# Shaping an antibody interface against ferrous iron transport protein A

The starting design is an antibody Fv that sits against ferrous iron transport protein A from Pseudomonadota, using loops from both its heavy chain (HC) and its light chain (LC).

Target sequence: MTAPSRPTFPLSLAEEGATVRVIAIRGGSAFVLRVAELGINVGCELAVRQREGGGLVVARGAARFALGAGMAQRILVAAEGAADESSQRSKQS

Starting design: VH: EVQLVESGGGLVQPGGSLRLSCAASGFTFSSYRMNWVRQAPGKGLEWVSWIYSKGSSTYYADSVKGRFTISRDNAKNSLSLQMNSLRDEDTAVYYCARFSLGRRGLGLDVWGQGTTVTVSS VL: DIQMTQSPSSVSASVGDRVTITCRASQGISNFLAWYQQKPGKAPKFLIYAASNLQSGVPSRFSGSGSGTDFTLTISSLQPEDFATYYCLQLVELPGTFGGGTKVEIK

Predicted structure:
């Protein structure tokens, strides 16, 4: 938690093919434990593989998980190295 | 400067079709999710459609699902909305809007001036 | 889908008045609520992101608060240029949804 300058957003809004880092997991303790059983904890890195219906498939290392939209909305992430995704750099030129 | 300019609005009869365009300049268009938002005369804002930066996924309001198609051409910096089976209730000003995840917030941060669609017998 | 209920639908106030506008989500959206200002004949202007953070260039008399389902936009001392219609927006879940709007009229 030493570089809070990157915006956080729900995993459900992540681009297909993006790599993101989990910043927070919102929900009751039962939900947090359920997500942790998948190996998804604060600080972990996820790759968004594809979107299916209202959910998405993510990878954590070699493991892949299908997440429903409800779960994906409650996992808050920041784009890994994606501070440059914003228009801020194009406005400065 | 960052700009979005809509075009293609006009008068059309119910059941007709119209294609809206949005020209983007001043930013890396292929890095941004894009939206259409509309506003009927004297009414509030209604979100219409969303497209991811690579065009891989699209989303629609229930009111337009199956009739409208959002698309993008990243080589031409253009966003489009194909509108088919138009109805009286589709009459509105249509805005092109950029979704931002950057340090300037999570939301629709750049808007065009809009293009007017009138569906009338 | 998440419905956004905005109130009041209109308010009439004098220059210098404090104006409060509320927005309620039909289900929790954390703090992922945006506020917009729209003047007649113009596109909406982005005011506030993440419930409480002012966009660059937005006067400090504007403030936002709330989390979960209940959110407010406050104008601490209304100015003539603040007469406009204000909208909340959620984009935590697609389809995105706007509130119905609040028209602020200057007496």
């Amino acid at each position: 938690m030493t570089a809070p300058s990157r915006p956080t957003f729900p995993l459900s809004l992540a681009e297909e093919g993006a790599t993101v880092r989990v910043i927070a997991i919102r929900g009751g303790s039962a939900f947090v434990l359920r997500v942790a059983e998948l190996g998804i904890n604060v600080g972990c890195e996820l790759a968004v593989r594809q979107r299916e219906g209202g959910g998405l498939v993510v990878a954590r290392g070699a493991a892949r998980f299908a997440l429903g939209a409800g779960m994906a909305q409650r996992i808050l992430v920041a784009a890994e190295g994606a501070a440059d995704e914003s228009s801020q750099r194009s406005k400065q030129s | 400067e960052v700009q979005l300019v809509e075009s293609g609005g006009g008068l059309v009869q119910p059941g007709g079709s119209l294609r809206l365009s949005c020209a983007a300049s001043g930013f890396t268009f292929s890095s941004y999710r894009m939206n259409w938002v509309r506003q009927a005369p004297g009414k509030g804002l209604e979100w219409v459609s969303w497209i991811y930066s690579k065009g891989s996924s699209t989303y629609y309001a229930d009111s337009v699902k199956g009739r409208f198609t959002i698309s993008r051409d990243n080589a031409k910096n253009s966003l489009s909305l194909q509108m088919n089976s138009l109805r009286d209730e589709d009459t509105a000003v249509y805005y092109c809007a950029r979704f931002s995840l950057g340090r300037r917030g999570l939301g629709l941060d750049v808007w065009g001036q809009g293009t007017t669609v009138t569906v009338s017998s | 889908d998440i419905q956004m209920t905005q109130s009041p639908s209109s308010v009439s106030a004098s220059v210098g008045d404090r104006v409060t506008i509320t927005c309620r989500a039909s289900q929790g959206i954390s703090n992922f609520l945006a506020w917009y200002q729209q003047k007649p004949g113009k596109a909406p202007k982005f005011l506030i992101y993440a419930a409480s953070n002012l966009q660059s260039g937005v006067p400090s008399r504007f403030s936002g608060s709330g989390s979960g389902t209940d959110f407010t936009l406050t104008i601490s001392s209304l100015q003539p240029e603040d007469f406009a219609t204000y909208y909340c927006l959620q984009l935590v879940e697609l389809p995105g949804t706007f509130g119905g709007g609040t028209k602020v009229e200057i007496k």

All structures here are computed, and each edit's effect is inferred from a predicted interface rather than measured. Binder residues carry HC or LC, and residues without a prefix belong to the target. Numbering runs sequentially along each chain.

At the start, HC R33 forms a salt bridge with E15 and a hydrogen bond to the L13 backbone. HC S53 bonds to E15 through both backbone and side chain. HC Y52 lies across L13, A14, E15 and R51, bonding to R51 and the S12 backbone. HC L101 and HC L106 meet F9, while HC W50 and LC L94 meet L13. Elsewhere, LC S30 touches R26, LC F32 rests on L76, LC V92 touches P10, and LC E93 hydrogen-bonds to Q73.

Each design is made from the best so far, the incumbent, and compared with it.

## 1. What do HC Y52S and HC L101I do together?

Predicted affinity rises, and this design becomes the incumbent. In CDR-H2, serine gives up the tyrosine's broad contacts and only grazes E15. In CDR-H3, isoleucine keeps the leucine's contact with F9. The binder shifts, so that HC W50 leaves L13, LC Q27 bonds to Q73, and LC V92 gains contact with Q73 and a backbone hydrogen bond to S12. Better seating of the light chain may outweigh the lost contacts, but neither edit can be credited alone.

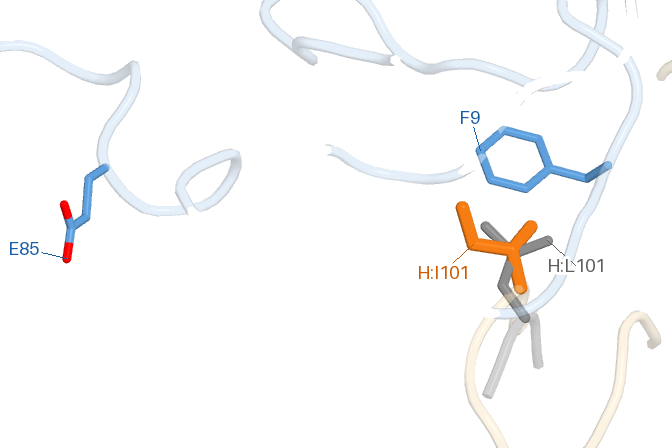
HC L101I is shown with the old side chain in gray, the new one in orange, and target residues F9 and E85 in blue. Throughout, dashed lines are the polar contacts of just the one model drawn; the text follows the consensus of the predictions, so the two can differ.

## 2. How does LC L91F fare in CDR-L3?

It underperforms the incumbent in silico and is dropped. Leucine only brushes P10 and L13, and the larger phenylalanine manages just a faint touch on L13. The pose moves, and the LC Q27 bond to Q73 disappears. The ring probably disturbs the loop's fit without covering useful surface.

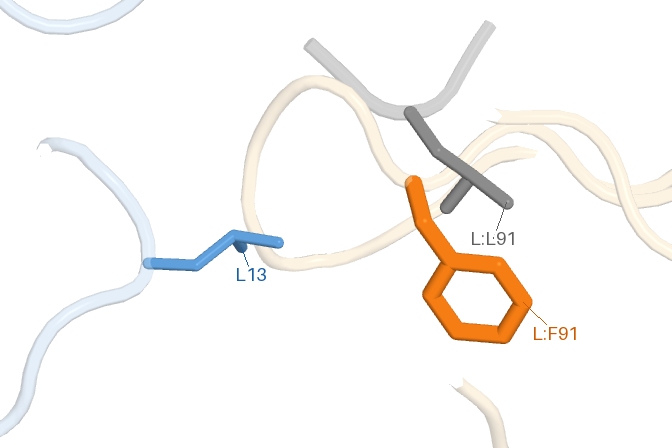
LC L91F is shown beside target residue L13.

## 3. What follows from LC F32N with LC L94D?

The pair brings a large predicted loss and is discarded. In the incumbent, LC F32 of CDR-L1 covers P10 and L76, and LC L94 of CDR-L3 lies against L13. The variant cannot be placed reliably on the target, so its contacts are unknown. Small polar side chains plausibly suit these nonpolar partners poorly, though the two effects cannot be separated.

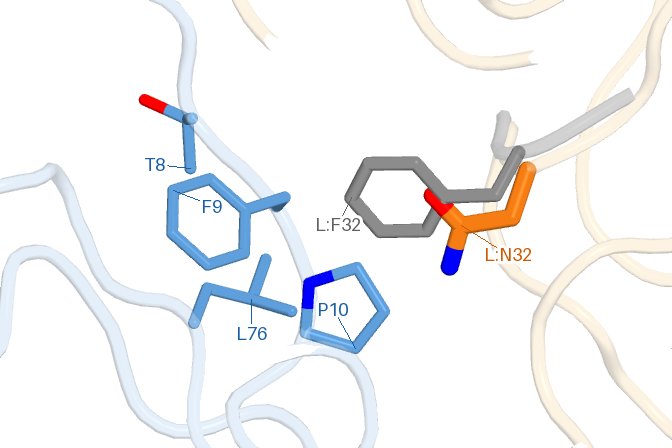
LC F32N is shown with the variant laid onto the earlier design's pose, near target residues T8, F9, P10 and L76.

## 4. What does LC V92M change?

Predicted affinity falls, so valine stays. Methionine still touches Q73, but this CDR-L3 position loses its backbone hydrogen bond to S12. As the binder moves, HC R33 no longer lies against E15 and LC Q27 releases Q73. New contacts from HC S56 to E16 and HC L106 to F9 do not compensate. The longer side chain may pull the backbone away from S12.

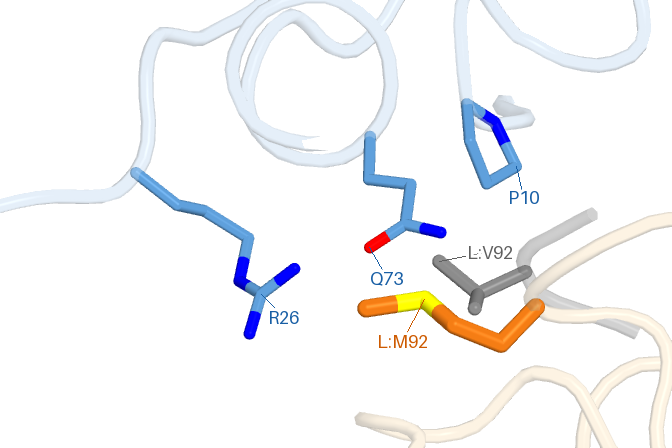
LC V92M appears with target residues P10, R26 and Q73.

## 5. How does LC L94W compare with the incumbent?

This edit is expected to hurt and is not kept. Tryptophan contacts L13 just as leucine does, and HC L106 picks up F9, but LC Q27 loses its bond to Q73. The bulky ring finds no new partner and may unsettle the neighboring light-chain contacts.

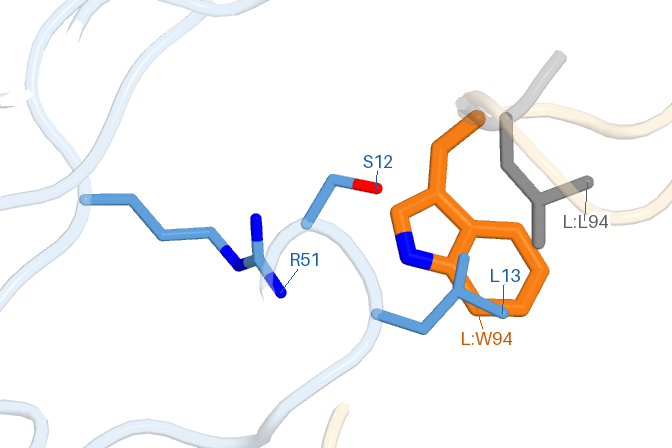
LC L94W is drawn with target residues S12, L13 and R51.

## 6. What is the effect of LC E93H?

Predicted affinity is lower, and the incumbent stands. Glutamate at this CDR-L3 position hydrogen-bonds to Q73, whereas histidine only skims S12, L13 and Q73. The LC Q27 bond to Q73 goes too. A carboxylate readily accepts a hydrogen bond from a glutamine amide, and histidine seems unable to reproduce that geometry here.

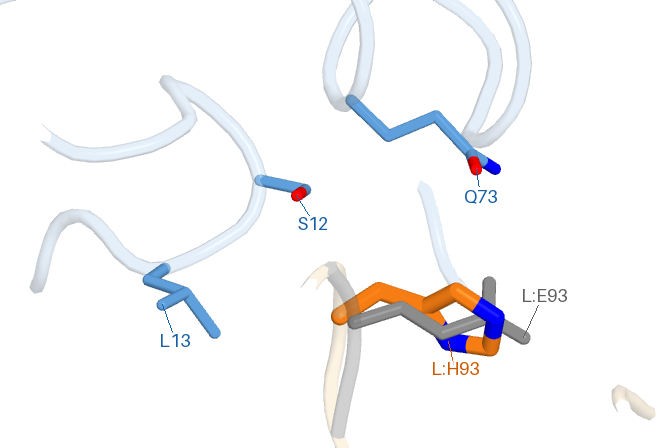
LC E93H is shown near target residues S12, L13 and Q73.

## 7. What happens when HC W50D accompanies LC S30E?

Predicted affinity falls sharply, and neither edit is kept. LC S30 in CDR-L1 has no stable partner in the incumbent, and glutamate there gains a salt bridge with R26. HC W50 in CDR-H2 only grazes R51, and aspartate makes no lasting contact. The shifted pose adds contacts from HC S56 to E16 and HC L106 to F9, but breaks the LC Q27 bond to Q73.

These contacts do not explain so large a loss. The tryptophan may support the antibody's own loops, but the paired edits leave that untested.

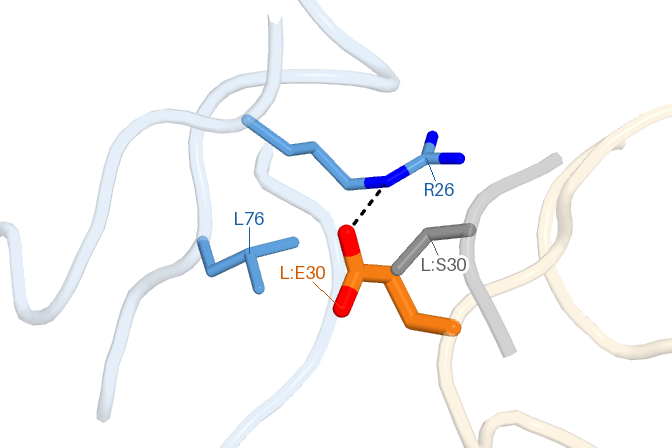
LC S30E appears with target residues R26 and L76.

## 8. How does the interface respond to HC S52E?

Predicted affinity is essentially unchanged, and the incumbent keeps its serine. Where serine hardly reaches E15, glutamate lies against it and forms a salt bridge with R51. Attraction to R51 and repulsion from the similarly charged E15 may roughly cancel.

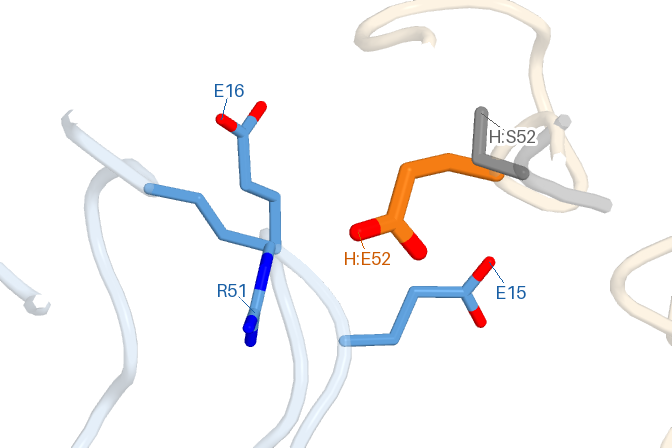
HC S52E is drawn among target residues E15, E16 and R51.

## 9. What does HC S53K do in CDR-H2?

It underperforms by a wide margin in silico and is set aside. Lysine keeps the backbone hydrogen bond to E15 and rests against E15 and E85, but the bond from the serine hydroxyl is gone. LC Q27 also loses Q73. Although its neighbors are acidic, lysine forms no salt bridge, suggesting that a well-placed short donor matters more here than opposite charge.

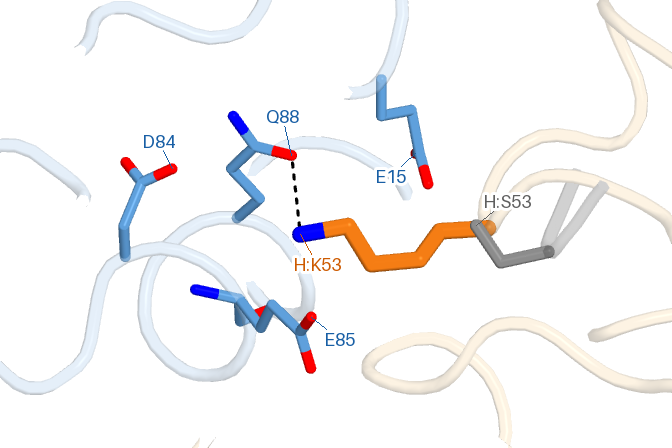
HC S53K is shown with target residues E15, D84, E85 and Q88.

## 10. Where does LC V92N lead?

The result is a large predicted loss, so valine remains. Asparagine retains the backbone bond to S12 and replaces valine's packing against Q73 with a hydrogen bond. The pose shifts, bringing HC W50 onto R51 and HC L106 onto F9, while LC Q27 loses its bond to Q73. The new amide may compete for Q73 or be costly to bury. Taken with the methionine result, this suggests a preference for a compact nonpolar residue.

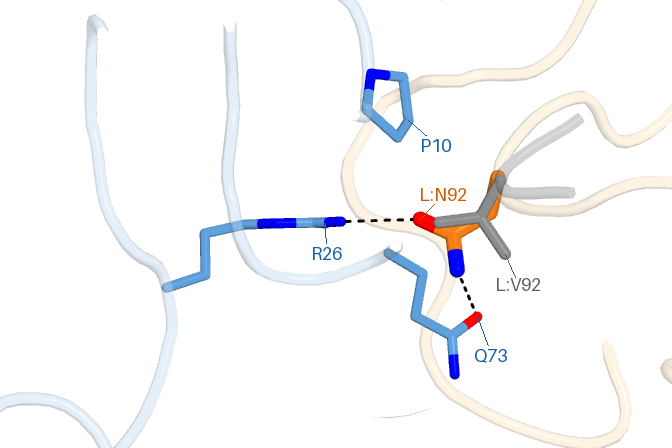
LC V92N appears beside target residues P10, R26 and Q73.

## 11. What comes of LC L94E?

Predicted affinity is much lower, and the edit is rejected. Glutamate preserves contact with L13 and adds a salt bridge to R51, while HC S56 gains a bond to E16. However, the binder moves, and both LC Q27 and LC E93 lose their bonds to Q73. The salt bridge apparently cannot repay those losses and the cost of placing a charge against nonpolar L13.

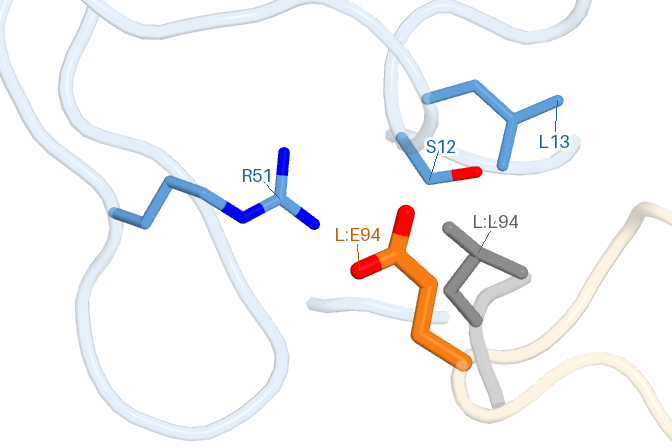
LC L94E is drawn near target residues S12, L13 and R51.

## 12. How does HC S53D fare?

It is expected to hurt badly, so serine stays. The backbone bond to E15 survives, but a hydroxyl that bonds to E15 gives way to a negative charge close to it. The pose shifts and LC Q27 releases Q73. Repulsion probably contributes, yet lysine also does poorly here, which points to the missing hydroxyl bond as a shared cause.

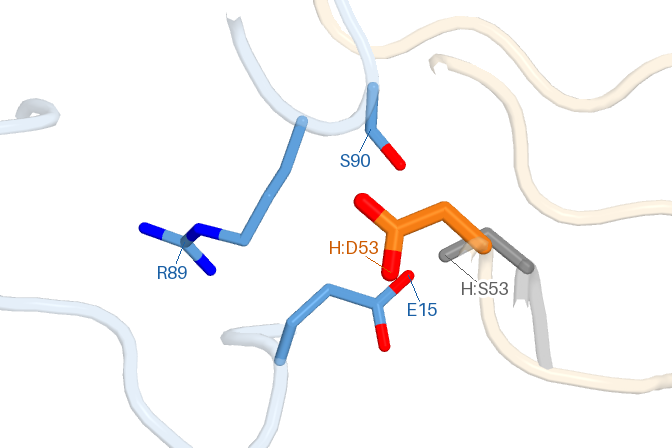
HC S53D is shown with target residues E15, R89 and S90.

## 13. What does HC L106I do in CDR-H3?

It yields a predicted gain and becomes the incumbent. Leucine contacts L13, whereas isoleucine reaches both F9 and L13 in an adjusted pose. Moving the branch closer to the backbone seems to fit this nonpolar patch better. Several earlier designs also bring this position onto F9, but they lose the LC Q27 bond to Q73, which survives here.

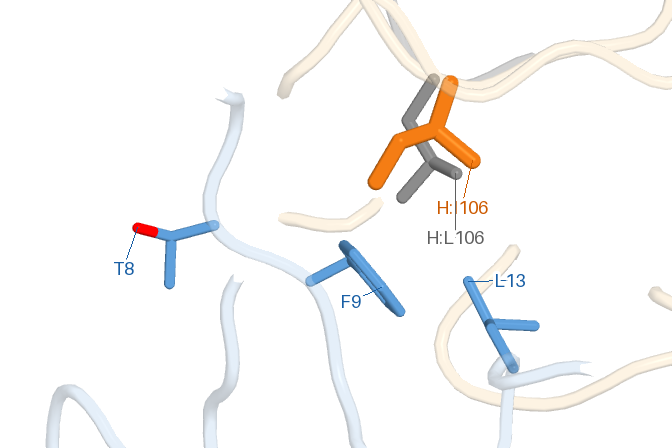
HC L106I appears with target residues T8, F9 and L13.

## 14. How do HC S52N and LC F32L perform as a pair?

Predicted affinity drops steeply, and both edits are discarded. Asparagine, like serine, only brushes E15. LC F32 spans F9, P10 and L76 in the incumbent, but leucine reaches only P10. The binder shifts and loses the LC V92 bond to S12, along with the bonds from LC Q27 and LC E93 to Q73. Removal of the broad aromatic face is the likelier cause, although this design does not isolate it.

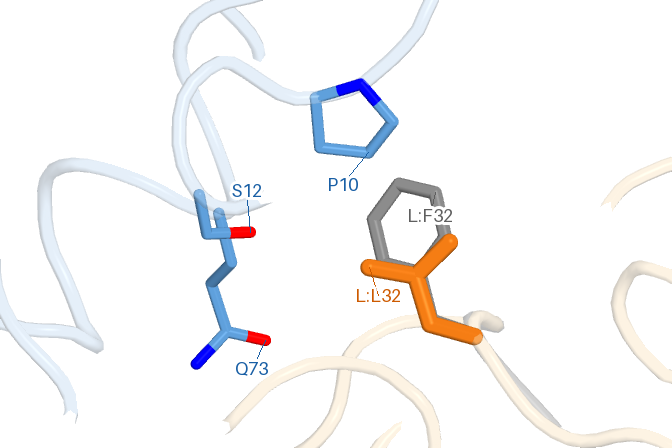
LC F32L is shown with the old binder laid onto the new pose, near target residues P10, S12 and Q73.

## 15. What is the effect of LC S30I?

This design outperforms the incumbent in silico and replaces it. Serine has no consistent partner, while isoleucine settles against R26 as the pose adjusts. Arginine has a hydrocarbon stretch below its charged tip, which may give a nonpolar side chain a useful surface to cover.

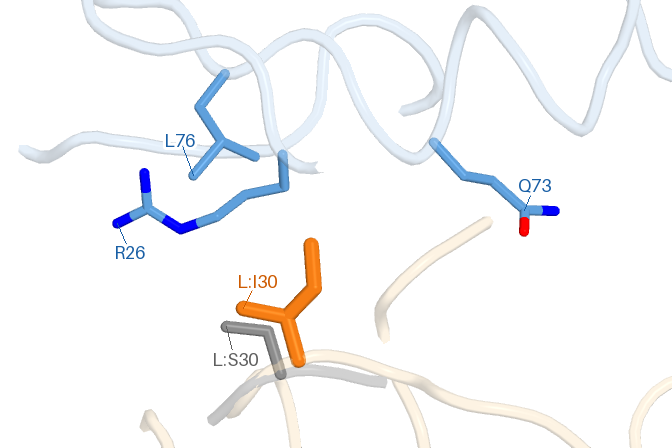
LC S30I is drawn with target residues R26, Q73 and L76.

## 16. What happens with HC R33D and LC E93I?

Together they cause a large predicted loss, and the incumbent holds. Before the edits, HC R33 in CDR-H1 bonds to the L13 backbone and lies against E15, though close to the similarly charged R51. LC E93 bonds to Q73. No dependable pose emerges for the variant. Aspartate might suit R51 but would probably repel E15, and isoleucine's side chain cannot hydrogen-bond, so either edit or both could be responsible.

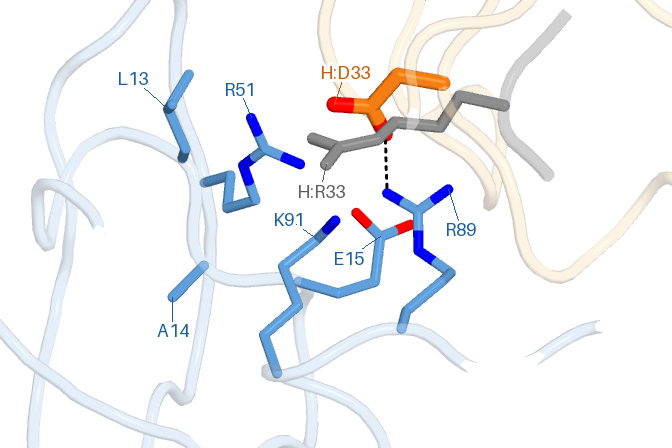
HC R33D appears among target residues including L13, A14, E15 and R51.

## 17. What does pairing HC S52R with LC E93N bring?

Predicted affinity is lower, so neither edit is carried forward. Arginine keeps serine's contact with E15 and extends to E16, bonding to its backbone. Asparagine loses glutamate's bond to Q73 and only skirts S12, L13 and Q73. The resemblance to LC E93H suggests that the shorter side chain's lost bond is the cost, while the arginine's own effect remains unknown.

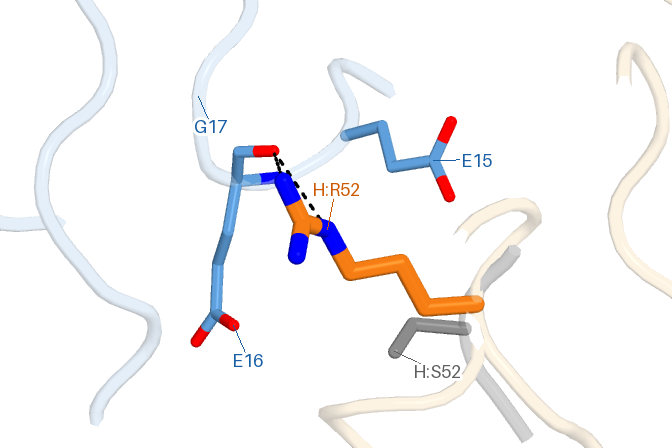
HC S52R is shown beside target residues E15, E16 and G17.

## The final design and what the target wants

Design 15 is the best overall. It carries HC Y52S, HC L101I, HC L106I and LC S30I, and its predicted affinity is far higher than that of the start, with a confidently modelled interface.

Final design: VH: EVQLVESGGGLVQPGGSLRLSCAASGFTFSSYRMNWVRQAPGKGLEWVSWISSKGSSTYYADSVKGRFTISRDNAKNSLSLQMNSLRDEDTAVYYCARFSIGRRGIGLDVWGQGTTVTVSS VL: DIQMTQSPSSVSASVGDRVTITCRASQGIINFLAWYQQKPGKAPKFLIYAASNLQSGVPSRFSGSGSGTDFTLTISSLQPEDFATYYCLQLVELPGTFGGGTKVEIK

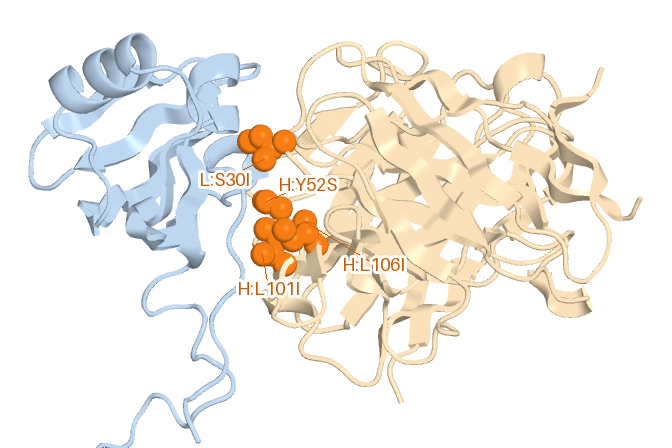
The whole final complex shows the target in pale blue and the binder in pale orange, with side chains that differ from the start as orange spheres.

The predictions favor closely fitted nonpolar cover over F9, P10 and L76. Branched side chains at HC I101 and HC I106 meet F9, the aromatic LC F32 spans the patch, and the compact LC V92 sits against P10 and Q73 while its backbone bonds to S12. LC I30 extends this surface to R26.

They also favor specific polar partners around that patch. E15 pairs with the small hydroxyl of HC S53 and lies against HC R33, which bonds to the L13 backbone. Q73 pairs with LC E93 and LC Q27, and the LC Q27 bond disappears in most designs with lower predicted affinity. HC position 52 looks more tolerant, accepting serine and glutamate about equally.

The predictions argue against lysine or aspartate at HC 53, a ring at LC 91, a longer or polar residue at LC 92, and tryptophan or an acid in place of LC L94. Keeping HC R33, HC W50 and LC F32 is prudent, although each is replaced only in paired edits. Designs that add a salt bridge bring no predicted gain here, and the favored route is to refine nonpolar fit while preserving the hydrogen bonds to S12, E15 and Q73.